Client: What is the target, and where does the binder sit?

Consultant: It is a DUF3795 domain-containing protein from Chloroflexota. The site spans helices and loops, mixing hydrophobic side chains with polar groups. All structures and binding outcomes here are computed, not measured.

Client: The target sequence is: MDFKLDGYCGLYCGACSMVLETKAGKGEKTCYGCKSEGPAGHCADCAIKTCARSKGYEFCIKCPEISTCEKMIHFINDPEYPNGLAVMNNMKRIQAVGVETWLVEQDQRWRCGNCNTSYFWYDQVCPSCGQAVADYSADI

The starting minibinder, 85 residues long, is: GKQKKKLQKKAEELFAELFARYLKLNPSVAKMIAKAQKIKASKKGMSGKEKKLVKKTEKFLRLVDKNLHFLVDMEIEKIQAEANN

Predicted complex (target, then binder):
């Protein structure tokens, strides 16, 4: 099963702990990204995913109703999952450079500068070498 | 010009509407704001923990403000694209 690392909502799934665990061959549940045939966790039943897919949008920023969308208003400003504060910037960047270029940028962004290990949005230290890393808060 | 001032006023109205809607969708944020305001209004000095809570709340609200302005700007651009000059 192929990974799809761009989300409809503008998240980068390559920094998601479930995707990282799947790539490492760990964990009981697997996730290949919300656009894949095998999303897991909250993305399995995500209302944002379902809405965008049913309307045929690759990203929510293309929806003409985004400025009044209660799902997005909540998601981009959710204090419980503050990594979502960056998704509007992500989707603007995707529009400017295309999703393939953005995925290359995101892969580089979410790698430890010392050992090149991919890490989770909320990691403050690299899970492999212990080097300090820039968590999600650097992008908001 | 006069059209620019109309769009600025509309943007202010839209932001106020979006922020009110956001607080209704997120009552925990409304409570966080009220707590921070109560601390700041107290005649007692703020403790170290209270100062951190107020600072964290205000920083978060600036980010919410930025994100809601993204949505306002998109709506204003749509309105301007639909209107004749």
């Amino acid at each position: 099963m192929d990974f799809k690392l761009d989300g409809y909502c503008g998240l980068y799934c390559g920094a998601c702990s479930m995707v990282l665990e799947t790539k490492a061959g760990k964990g009981e549940k697997t996730c290949y990204g919300c656009k894949s045939e095998g999303p897991a966790g909250h993305c399995a039943d995500c209302a944002i995913k379902t809405c965008a897919r049913s309307k045929g949008y690759e990203f929510c920023i293309k929806c003409p109703e985004i400025s009044t969308c209660e799902k997005m208003i909540h998601f981009i400003n959710d204090p419980e999952y503050p990594n979502g504060l960056a998704v509007m910037n992500n989707m603007k960047r995707i529009q400017a450079v295309g999703v393939e270029t953005w995925l290359v940028e995101q892969d580089q962004r979410w790698r430890c500068g010392n050992c090149n290990t991919s890490y989770f949005w909320y990691d403050q230290v690299c899970p492999s070498c212990g080097q300090a890393v820039a968590d999600y808060s650097a992008d908001i | 010009g006069k059209q620019k001032k109309k769009l600025q006023k509309k943007a202010e109205e839209l932001f106020a509407e979006l922020f009110a809607r956001y607080l209704k969708l997120n009552p925990s944020v409304a409570k966080m704001i009220a707590k921070a305001q109560k601390i700041k209004a107290s005649k007692k000095g703020m403790s170290g923990k209270e100062k951190k809570l107020v600072k964290k709340t205000e920083k978060f609200l600036r980010l919410v403000d930025k994100n809601l302005h993204f949505l306002v700007d998109m709506e204003i651009e749509k309105i301007q694209a639909e209107a004749n000059n």

Call the best design so far the template. In its third helix, Val64 touches target Asn77, and Leu71 meets target Ser67, Ile76 and Met88. Is V64A/L71N deleterious to binding?

Consultant: Yes, it is predicted to be severely deleterious. No reliable bound arrangement emerges. Lost hydrophobic contact may be responsible, but neither replacement can be blamed alone.

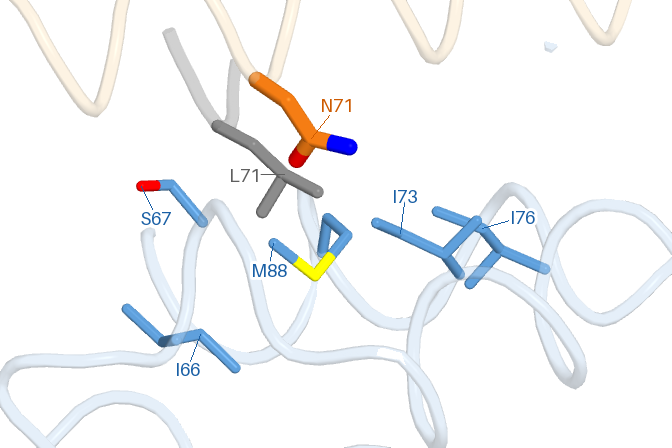
L71N near target Ser67, Ile76 and Met88, with the old side chain gray, the new one orange and target residues blue. These views use one predicted model apiece and draw its polar contacts as dashes; the text follows the consensus of the predictions, so the two can differ.

Client: Binder Arg21 touches target Glu70, and binder Phe60 rests on target Pro79. Is R21K/F60H an upgrade or a downgrade?

Consultant: A large predicted downgrade. Both contacts survive and His60 hydrogen-bonds to target Asn77's backbone, but binder Asn67 loses its bond to target Leu85's backbone. Polar histidine may suit the proline surface less well.

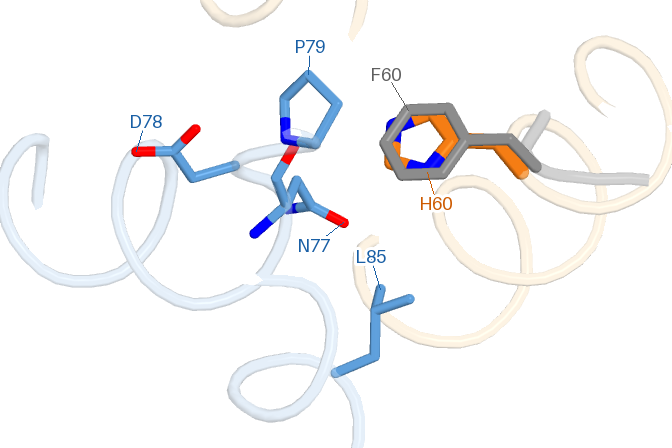
F60H beside target Asn77 and Pro79.

Client: Binder Leu63 touches target Leu85 and Ile140, while Asn67 hydrogen-bonds to target Asn77 and the backbones of Ile76 and Leu85. With only L63F/N67F changed, would binding stay the same?

Consultant: No, predicted binding falls sharply, leaving no trustworthy placement. Phenylalanine's side chain cannot make asparagine's hydrogen bonds, a likely contributor.

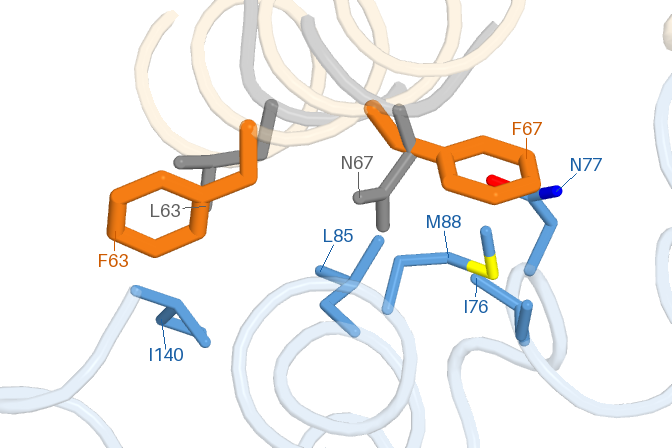
L63F/N67F near target Ile76, Asn77, Leu85 and Ile140.

Client: Binder Leu71 meets target Ser67, Ile76 and Met88; Met74 lies against target Ile61 and Ile66. Does L71F/M74F disrupt association?

Consultant: Yes, modelled association is badly disrupted. Phe71 additionally reaches target Ile73, but Phe74 loses target Ile61. Rigid rings may fit this patch poorly despite being hydrophobic.

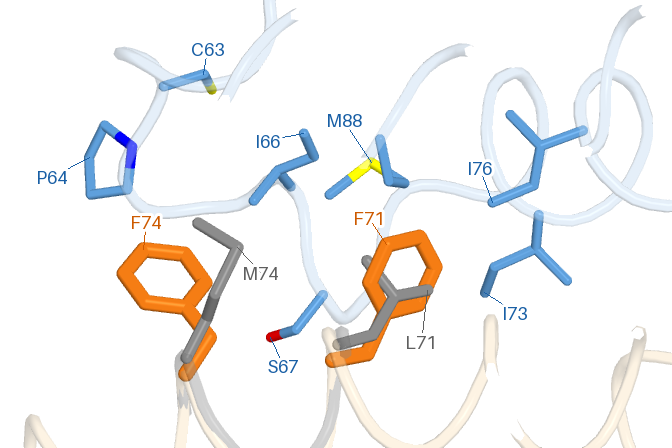
L71F/M74F among target Ile66, Ile73, Ile76 and Met88.

Client: Binder Leu63 contacts target Leu85 and Ile140, and Glu75 hydrogen-bonds to target Ser67. Could you say whether L63D/E75D is favourable?

Consultant: It is predicted to be neutral, so the template stays. The aspartates keep those contacts. Binder Leu18 gains target Ile73 and Phe60 gains target Asn77 and Asp78, while Arg21 leaves target Glu70; these shifts may cancel.

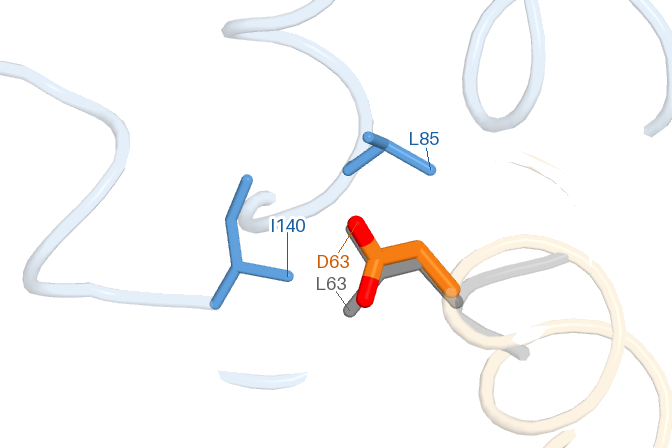
L63D beside target Leu85 and Ile140.

Client: Binder Leu25 touches target Glu70, and Asn67 bonds to target Ile76, Asn77 and Leu85. Would L25F/N67K count as affinity-maturing?

Consultant: No, predicted affinity erodes greatly, and the binder's position becomes uncertain. Long, charged lysine probably cannot reproduce the short amide's bonding geometry, though Phe25 may contribute.

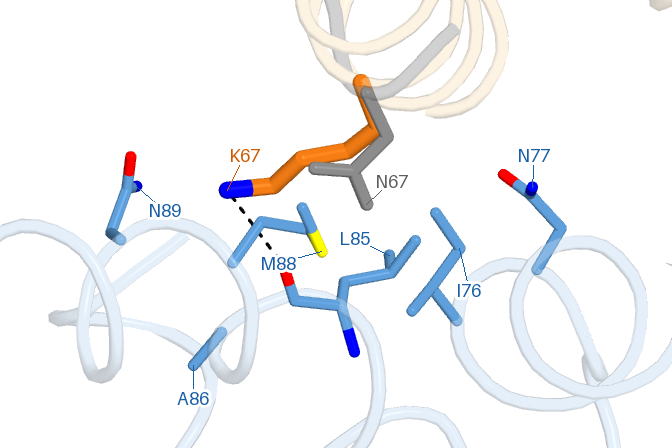
N67K near target Ile76, Asn77 and Leu85.

Client: Binder Met32 has no lasting target contact, while Leu63 meets target Leu85 and Ile140. Is M32Q/L63F deleterious?

Consultant: Yes, strongly so in the prediction. Gln32 stays unengaged, Phe63 adds target Pro82, and binder Glu77 forms a salt bridge with target Lys92. However, binder Val29 leaves target Pro79, and Asn67 trades its bond to target Leu85 for simple contact. The larger ring may displace its neighbours.

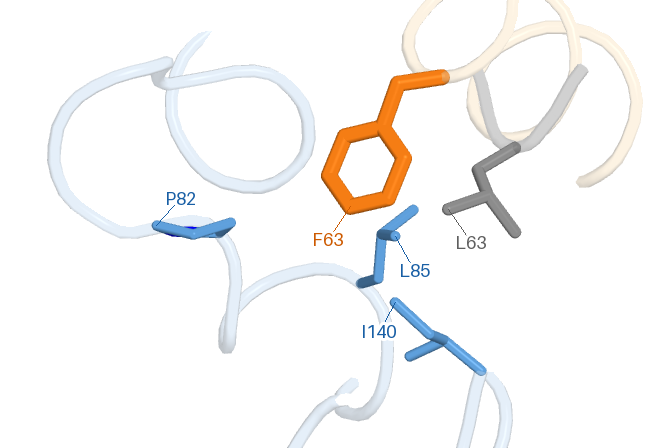
L63F beside target Pro82, Leu85 and Ile140.

Client: Binder Met74 touches target Ile61 and Ile66, and Lys78 hydrogen-bonds to target Pro64's backbone. Is the M74D/K78W variant an upgrade or a downgrade?

Consultant: A steep computed downgrade, with no dependable complex. Plausibly, aspartate's charge is unwelcome beside isoleucines, and bulky tryptophan cannot mimic lysine's bond.

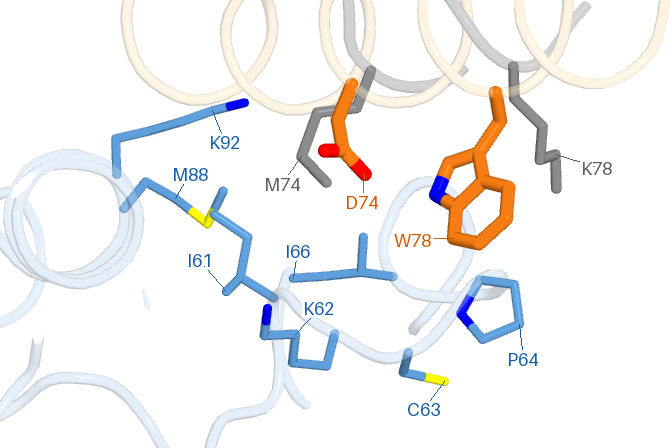
M74D/K78W near target Ile61, Pro64 and Ile66.

Client: Binder Leu25 meets target Glu70, and Leu71 meets target Ser67, Ile76 and Met88. If L25F/L71I were the only difference, would binding remain the same?

Consultant: No, it is expected to drop greatly. Phe25 keeps its partner, but Ile71 retains only target Ser67. Among other shifts, binder Met74 loses target Ile66 and Lys78 loses its backbone bond. Branching close to the backbone may change how the helix seats.

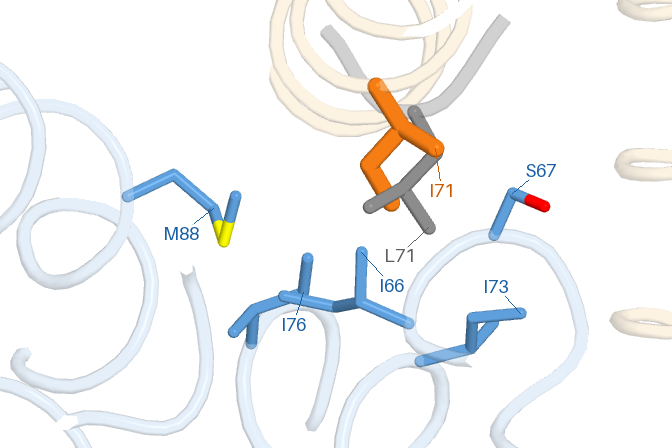
L71I near target Ser67, Ile76 and Met88.

Client: In the binder's first helix, Leu14 has no steady partner and Arg21 touches target Glu70. Does L14F/R21K disrupt association?

Consultant: No, predicted association improves, and this variant becomes the template. Phe14 reaches target Ser67 and Thr68, while Lys21 keeps target Glu70. The ring's extra coverage of that loop is a plausible reason, though neither replacement is isolated.

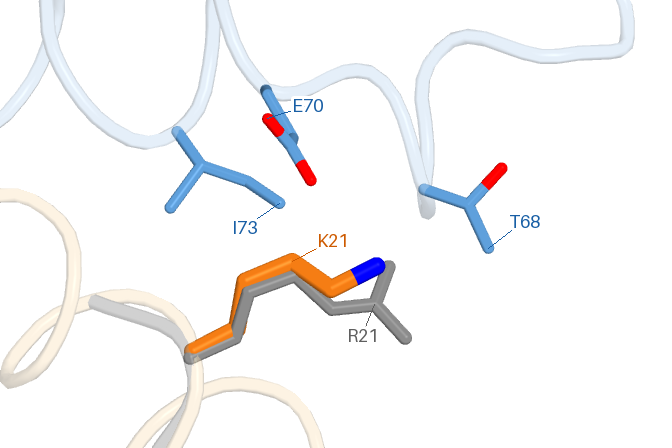
R21K near target Thr68, Glu70 and Ile73.

Client: Binder Tyr22 touches target Ile73 and Asn77, bonding to the latter's backbone. Leu71 now meets target Ile66, Ser67, Ile76 and Met88. Is Y22S/L71N favourable?

Consultant: It is neutral in the prediction and is not kept. Ser22 only grazes the target, and other first-helix contacts lapse. Perhaps in compensation, Asn71 hydrogen-bonds to target Ser67's backbone, and binder Phe15 and Leu18 reach target Thr68. Evidently L71N can be tolerated in some settings.

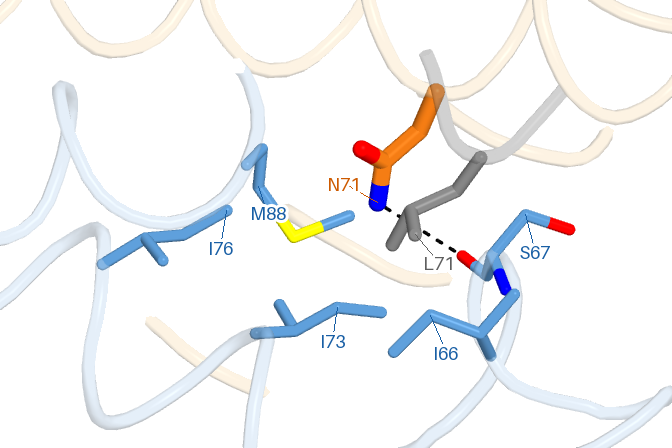
L71N beside target Ile66, Ser67, Ile76 and Met88.

Client: Binder Glu17 makes no persistent contact, and Asn26, in a loop, hydrogen-bonds to target His74. Would E17K/N26S mature affinity?

Consultant: Yes, predicted affinity rises, and both replacements join the template. Lys17 remains unengaged and Ser26 merely brushes target His74, so the contacts do not explain the gain.

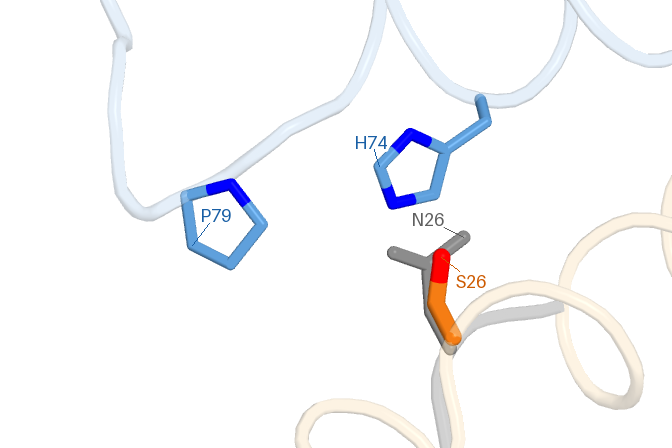
N26S near target His74 and Pro79.

Client: Binder Phe60 now rests on target Pro79 and Leu85, and Asn67 bonds to target Ile76, Asn77 and Leu85. Is F60H/N67D deleterious?

Consultant: Yes, predicted binding suffers heavily, with no convincing placement. Aspartate resembles asparagine in shape but cannot donate hydrogen bonds to backbone carbonyls. That probably matters, although His60 may share the blame.

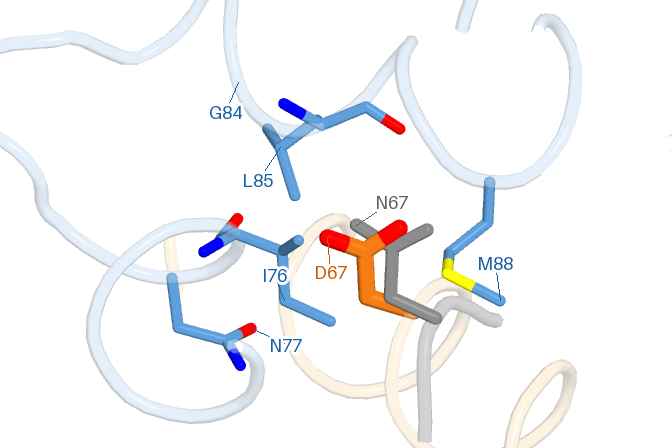
N67D near target Ile76, Asn77 and Leu85.

Client: Binder Tyr22 engages target Ile73 and Asn77, and Leu71 meets target Ser67, Ile76 and Met88. Is Y22F/L71V an upgrade or a downgrade?

Consultant: A major predicted downgrade. Phe22 loses the hydrogen bond and target Ile73, Val71 loses target Ile76, and binder Asn67 no longer bonds to that residue's backbone. New contacts around target Pro79 apparently cannot offset a loosened centre.

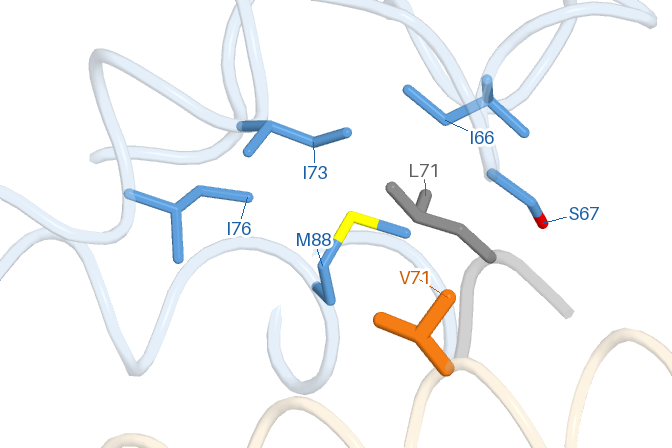
L71V near target Ser67, Ile76 and Met88.

Client: Binder Leu25 now lies against target Glu70, Ile73 and His74, while Ser28 skims target Pro79. With L25S/S28W alone, would binding be unchanged?

Consultant: No, computed binding decreases sharply. Ser25 hardly reaches target His74, and Trp28 finds no stable partner. The likely cost is leucine's lost coverage of the target helix.

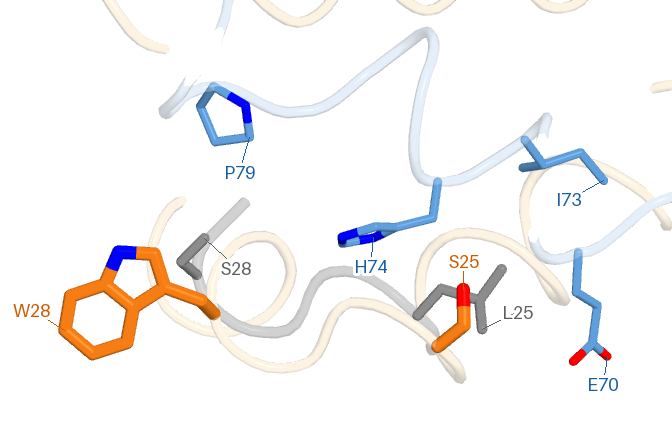
L25S/S28W near target Glu70, Ile73, His74 and Pro79.

Client: Binder Phe60 touches target Pro79 and Leu85, and Val64 touches target Asn77. Does F60L/V64I disrupt association?

Consultant: Yes, modelled association weakens, though less drastically. Ile64 keeps its partner, but Leu60 holds only target Pro79. Binder Leu63 also loses target Leu85, and Leu18 loses target Ile73. Leucine may be too small to replace the ring.

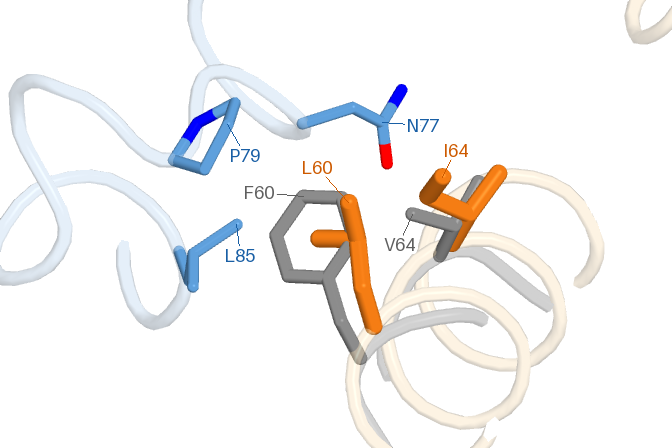
F60L/V64I beside target Asn77, Pro79 and Leu85.

Client: Which design comes out best?

Consultant: The template carrying L14F/E17K/R21K/N26S, which has a confidently modelled interface and is predicted to bind far better than the start: GKQKKKLQKKAEEFFAKLFAKYLKLSPSVAKMIAKAQKIKASKKGMSGKEKKLVKKTEKFLRLVDKNLHFLVDMEIEKIQAEANN

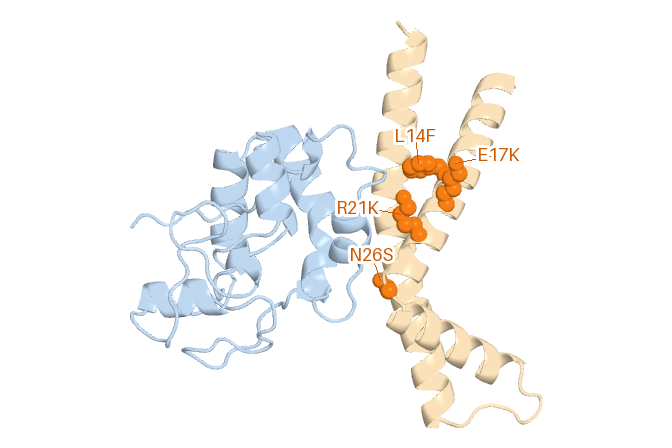
The final complex, with the target pale blue, the binder pale orange and side chains differing from the start as orange spheres.

Client: What does this target want from a binder?

Consultant: The predictions favour a small neutral amide at binder position 67, bonding to target Ile76, Asn77 and Leu85, amid well-fitted hydrophobic side chains. These are binder Phe60 on target Pro79 and Leu85, Phe70 and Leu71 around target Met88, and Met74 on target Ile61 and Ile66. Binder Glu75 and Lys78 add hydrogen bonds to the adjoining target loop.

On the binder's first helix, they favour Tyr22 and Leu25 over target Ile73, and a ring at position 14 near target Ser67 and Thr68, paired with Lys21. Lys17 with Ser26 also helps, for unclear reasons.

Because replacements come in pairs, individual verdicts remain inferences. Binder position 63 tolerates aspartate in one variant, but both variants with phenylalanine there fare badly. The predictions also discourage replacing binder Asn67, Phe60, Met74 or Leu25, or putting isoleucine, valine or phenylalanine at position 71. On this surface, shape appears to matter as much as hydrophobicity.